A shallow helical surface of alanines and leucines, bordered by polar side chains and loops, poses a problem of fit: a binder has to cover the hydrocarbon without crowding it or stranding polar groups away from water. The surface here belonged to a LuxR C-terminal-related transcriptional regulator from Actinomycetes, and the binder was an antibody Fv. All structures and outcomes reflect how a prediction model saw the interface, and none was measured at the bench.

Target: MSTNSRTASLDAPALSPRERQIMIEWILSDRKSDVCGKLHIAPGTMNSHLSRIREKYDRVGRPAPTKAALLARALQDGYLDLHQL

Starting Fv: VH: EVQLVESGPALVKPTQTLTLTCSFSGFSLSTSIIIISWIRQPPGKALEWLALILMVGDAEYITYSSSLKTRLTISKDTSKSQVVLTMTNMDPVDTATYYCARMQKLGGSRGLVLDLWGRGTLVTVSS VL: QPVLTQPPSASGTPGQRVTISCSGSSSNIGFSGVSWYQQVPGTAPKLLIYGNNNRPSGVPDRFSGSKSATSASLAISGLQSEDEADYYCAANSKNPSDFYVFGGGTKLTVL

Binder residues carry H: or L: for the heavy or light chain, numbered sequentially along each, and unprefixed residues are the target's. Each variant was compared with the parent sequence, the best design up to that point.

The first variant combined H:V56T and H:A59V in CDR-H2, where H:Val56 rested on Ala68 and H:Ala59 grazed Ala72 and Arg73. The modelled interface improved, and both replacements entered the parent sequence. Threonine kept the Ala68 contact, while valine settled against Ala72 and Arg73. Its extra methyl groups may have filled a gap, though neither replacement was tested alone.

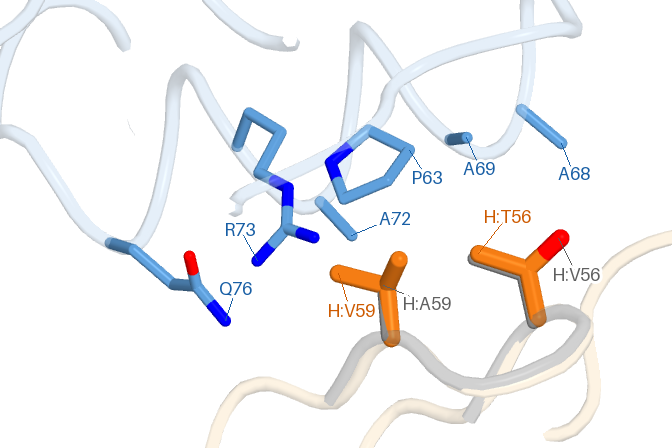
H:A59V and H:V56T near Ala68, Ala72 and Arg73, with old side chains gray, new ones orange and target residues blue. In every panel, a dashed line is a polar contact in that particular model; the description keeps to bonds found in a majority of the models.

H:L112A and L:S93Q changed a CDR-H3 leucine lying against Leu82 and a CDR-L3 serine whose backbone hydrogen-bonded to His83. The calculation strongly disfavored the pair. Glutamine preserved that bond and L:Asn95 gained one to Asp81, but alanine made no lasting contact. Lost nonpolar cover on Leu82 was a plausible cause.

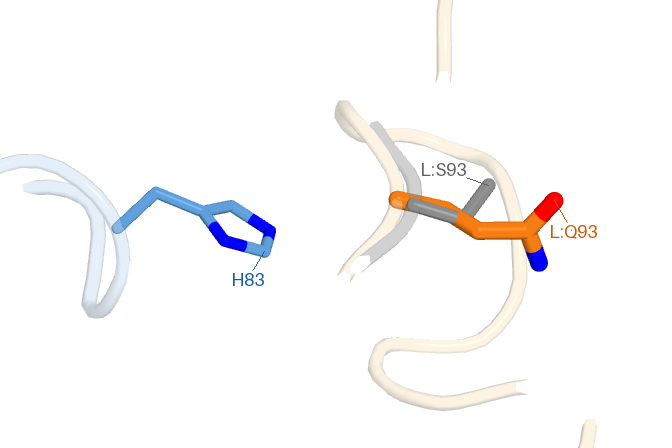
L:S93Q beside His83.

In CDR-L1, L:F31I replaced a ring that leaned on His83. This was predicted to boost binding and was carried forward. Isoleucine only brushed His83, L:Lys94 came into contact with that histidine, and H:Lys105 lost its hydrogen bond to the Leu85 backbone. The smaller side chain perhaps let the light chain settle more comfortably.

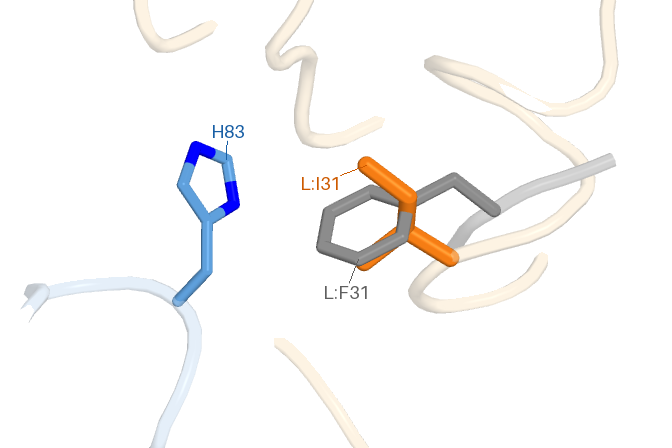
L:F31I beside His83.

Next, H:Y61Q altered the CDR-H2 tyrosine on Leu75, and L:I31V shortened the isoleucine skimming His83. The modelled interface deteriorated. Glutamine still met Leu75, but valine lost touch with the target, the binder shifted, and the H:Glu60 backbone bond to Gln76 disappeared. Either loss of hydrophobic bulk could have contributed.

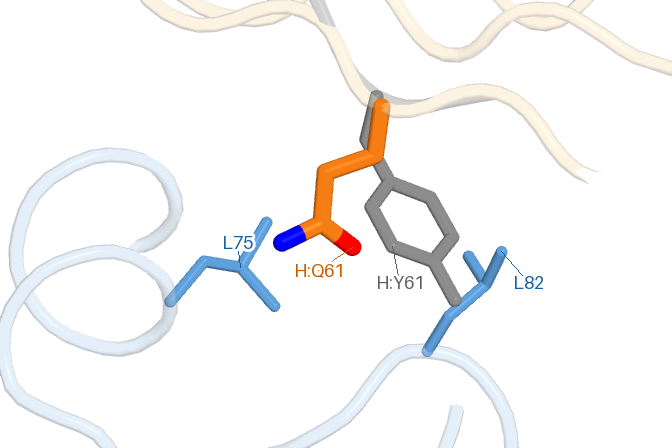
H:Y61Q near Leu75 and Leu82, with the old binder laid onto the new pose.

H:L52N put an amide in place of a CDR-H2 leucine touching Leu82. The variant was expected to be a weaker binder. Asparagine held no steady contact, and although H:Ile35 and H:Tyr61 reached Leu82 in a shifted pose, the Gln76 bond was lost. A polar group was probably a poor partner for the target's leucine.

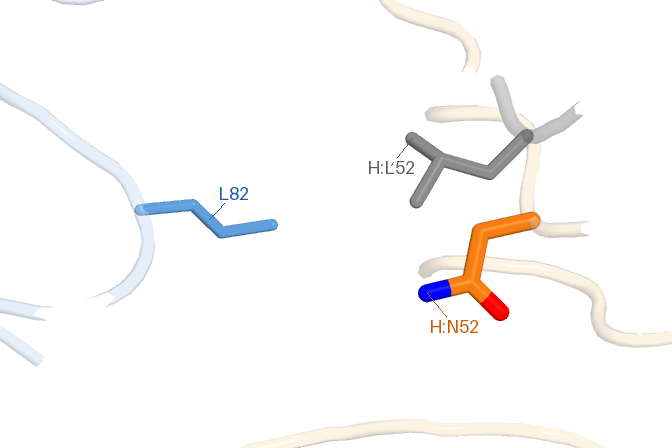
H:L52N beside Leu82.

H:Leu54, in light contact with Leu71, Ala72, Leu75 and Leu82, was enlarged by H:L54Y. Predicted binding diminished sharply. Tyrosine pressed against Leu71, Ala72 and Leu75 and hydrogen-bonded to the Ala68 backbone, and H:Lys105 found a salt bridge with Asp30. Yet the binder moved and gave up the Gln76 bond, suggesting that the ring fitted only by displacing its surroundings.

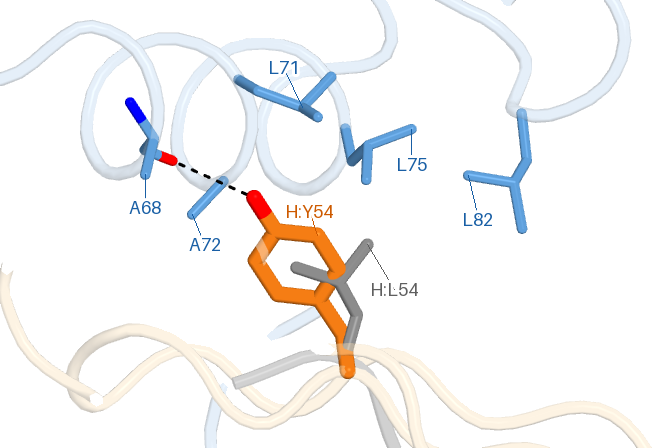
H:L54Y among Ala68, Leu71, Ala72, Leu75 and Leu82.

With H:V59Y, a ring replaced the valine on Ala72 and Arg73. The calculation disfavored it heavily. Tyrosine lay against Ala69 and Arg73 instead, and H:Ile33 lost Ala68. The space over Ala72 seemed to suit a compact side chain.

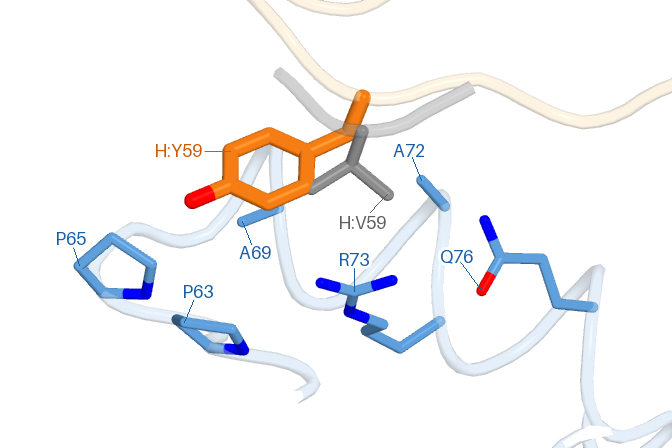
H:V59Y near Ala69, Ala72 and Arg73.

H:Y61K and H:L112Y were made together, at residues touching Leu75 and Leu82 respectively. A much weaker binder was expected. The model could not place this Fv with confidence, so no new contacts could be read. Charge on a nonpolar patch and crowding by the ring were both possible explanations.

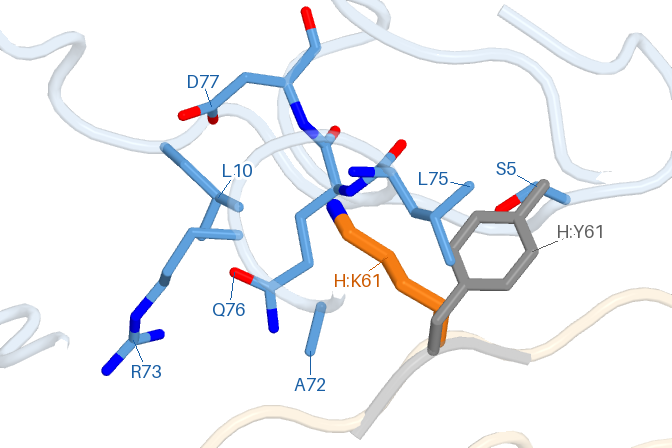
H:Y61K near Leu75 and Gln76, with the variant laid onto the earlier design's pose.

Another variant paired H:T56D, at the threonine on Ala68, with H:Y61V, at the tyrosine on Leu75. The modelled interface deteriorated markedly. In an altered pose, aspartate sat on Ala72 and valine met Thr3, Leu75 and Leu82. The Gln76 bond broke, and H:Lys105 approached the like-charged Lys67. Shielding a carboxylate from water may have cost as much as losing the ring.

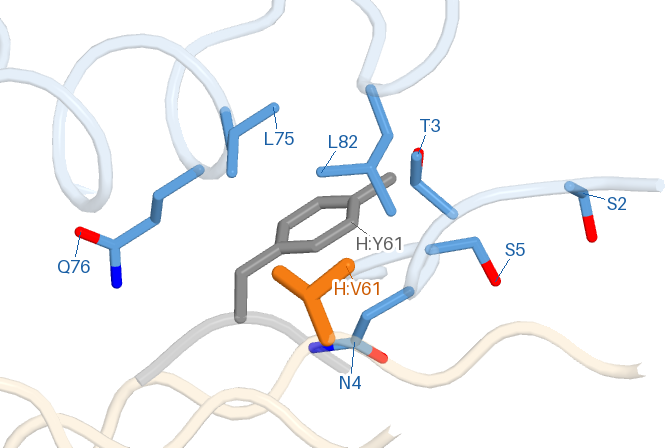
H:Y61V near Thr3, Leu75 and Leu82.

H:L52Y and H:V59T changed the leucine against Leu82 and the valine against Ala72 and Arg73. Together they were predicted to diminish binding greatly. Tyrosine retained Leu82, threonine kept only Ala72, and L:Ser93 lost its bond to His83. Excess bulk at H:52 or added polarity at H:59 could have been responsible.

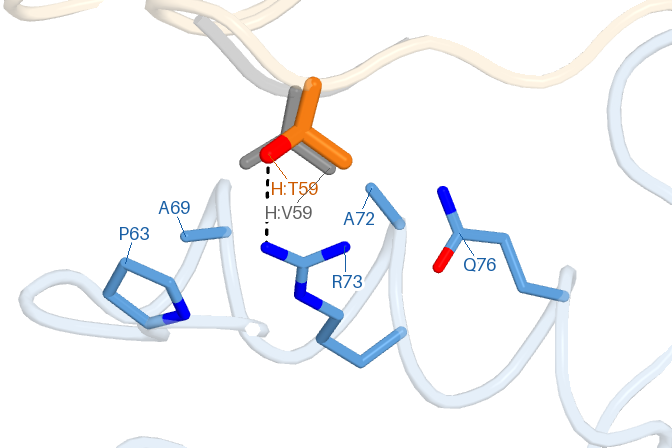
H:V59T near Ala72 and Arg73.

In CDR-H1, H:I33D replaced an isoleucine covering Ala68 and Leu71. The variant was strongly disfavored by the calculation. Aspartate stayed on Ala68 but lost Leu71, and neither side chain could likely compensate a charge for its lost hydration.

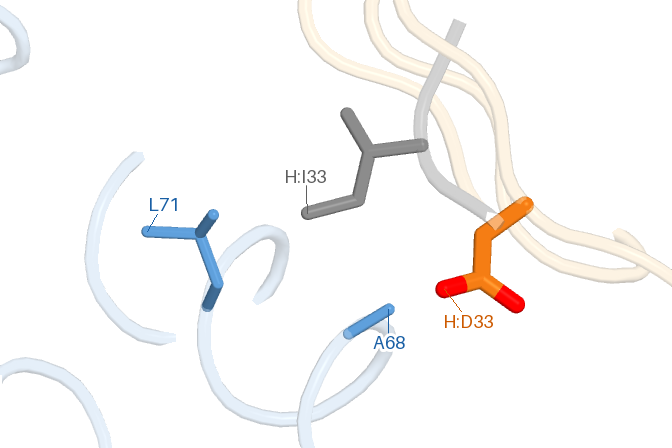
H:I33D beside Ala68 and Leu71.

H:L52F and H:Y61N revisited the partners of Leu82 and Leu75. This variant was expected to bind far more weakly. Phenylalanine maintained contact with Leu82, whereas asparagine merely skirted Ala72, Leu75 and Gln76. Uncovering Leu75 was a likely cost, though the ring at H:52 may also have fitted poorly.

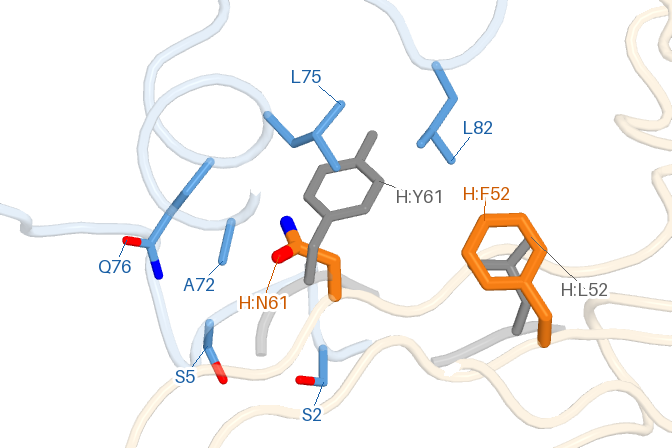
H:Y61N and H:L52F near Leu75, Gln76 and Leu82.

On the light chain, L:G33S changed a glycine with no persistent target contact, and L:D98N an aspartate just reaching Asn4. The calculation favored the pair, which joined the parent sequence. Serine remained off the target and asparagine still grazed Asn4. Elsewhere H:Tyr61 gained Gln76 and L:Ser93 lost its His83 bond. These contacts did not explain the gain, which may have come from loop shape or the removed charge.

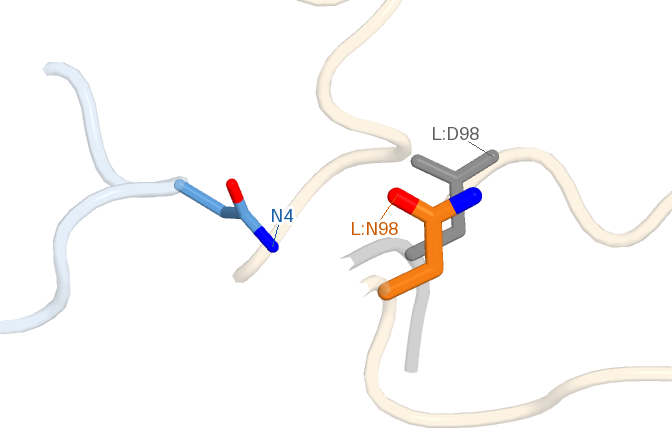
L:D98N beside Asn4.

L:N92I and L:K94S altered two CDR-L3 residues at His83, the asparagine touching it lightly and the lysine more fully. Predicted binding diminished. Both new side chains contacted His83, but H:Arg110 lost its hydrogen bond to that residue's backbone, possibly a poor trade.

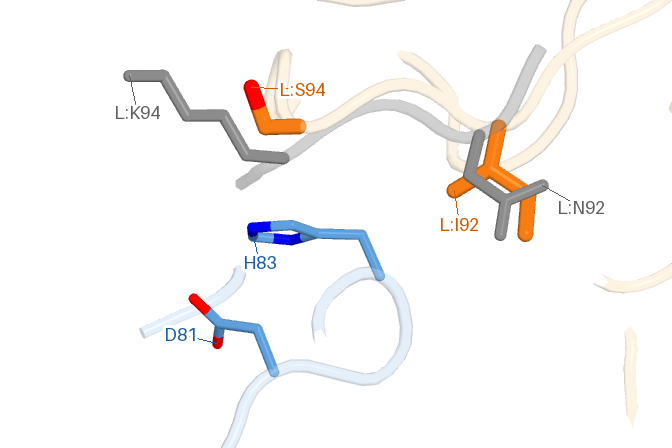
L:K94S and L:N92I near Asp81 and His83.

L:N92I, at the asparagine grazing His83, was also combined with H:D58E, at an aspartate without steady target contact. The modelled interface deteriorated. Glutamate found no partner, and isoleucine met His83 while L:Phe99 lost it. Across both pairings, isoleucine appeared to disturb other contacts with this histidine, although it was never tested alone.

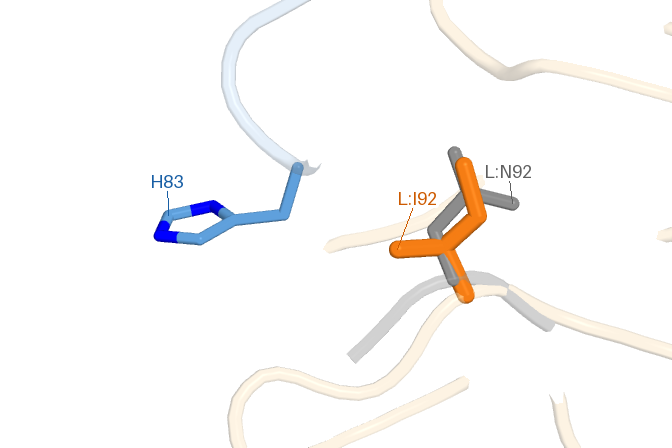
L:N92I beside His83.

L:S97N replaced a serine whose backbone hydrogen-bonded to Asn4. Predicted binding was essentially unchanged, and the parent sequence was kept. Asparagine made no consistent contact, so that bond probably contributed little.

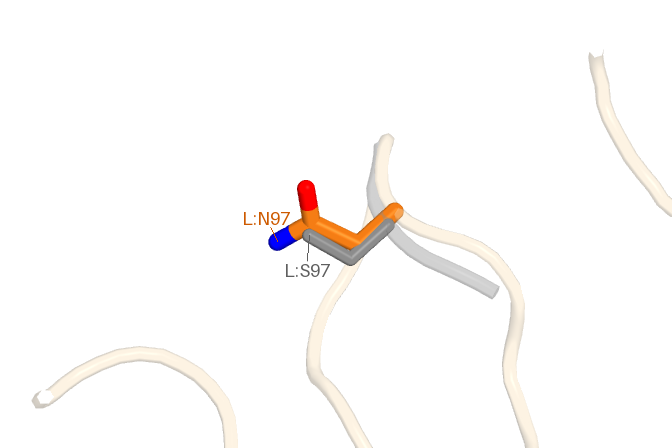
L:S97N, with no target residue close enough to be drawn.

H:E60D shortened the glutamate bonded through its backbone to Gln76, while L:F99P removed a ring spanning Leu82 and His83. The calculation was about indifferent, and neither replacement was retained. Aspartate kept the bond, as a main-chain contact would allow, and proline held only Leu82. H:Arg110 lost its His83 bond, perhaps offset by H:Lys105 regaining the Leu85 backbone.

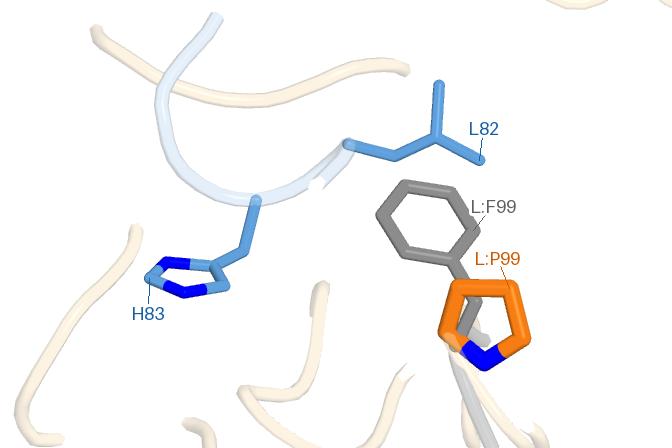
L:F99P beside Leu82 and His83.

The best design overall carried H:V56T, H:A59V, L:F31I, L:G33S and L:D98N. Its interface was modelled with confidence, and it was expected to be a much stronger binder than the start.

Final Fv: VH: EVQLVESGPALVKPTQTLTLTCSFSGFSLSTSIIIISWIRQPPGKALEWLALILMTGDVEYITYSSSLKTRLTISKDTSKSQVVLTMTNMDPVDTATYYCARMQKLGGSRGLVLDLWGRGTLVTVSS VL: QPVLTQPPSASGTPGQRVTISCSGSSSNIGISSVSWYQQVPGTAPKLLIYGNNNRPSGVPDRFSGSKSATSASLAISGLQSEDEADYYCAANSKNPSNFYVFGGGTKLTVL

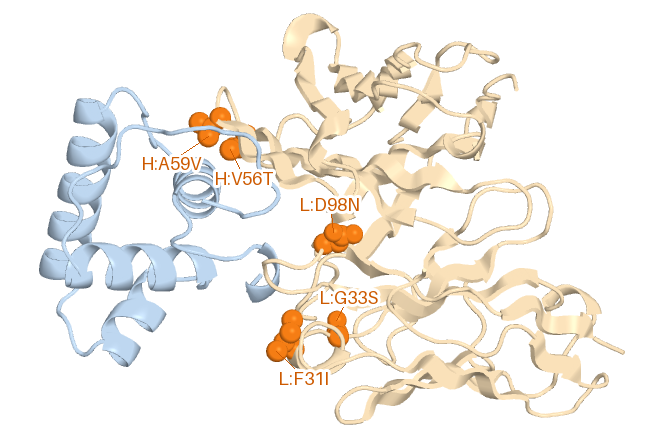
The final complex, target pale blue and binder pale orange, with side chains that differ from the start as orange spheres.

For this target, the predictions favored closely fitted, uncharged cover over the helical face. That meant isoleucine at H:33 and threonine at H:56 on Ala68, valine at H:59 on Ala72 and Arg73, and leucines at H:52, H:54 and H:112 around Leu82. Tyrosine at H:61 covered Leu75, and every variant lacking it was disfavored, though each carried a second replacement. The H:60 backbone bond to Gln76 marked the preferred pose. Around His83, the calculation favored isoleucine over phenylalanine at L:31, in an arrangement that included L:Lys94 and H:Arg110. Small neutral polar residues suited L:33 and L:98 as a pair, and L:97 tolerated a change.

The predictions argued against charge at H:33, an amide at H:52 and tyrosine at H:54 or H:59. Less certainly, they discouraged rings at H:52, aspartate at H:56, resizing H:112 and isoleucine at L:92. Added contacts that came with a shifted pose were not favored.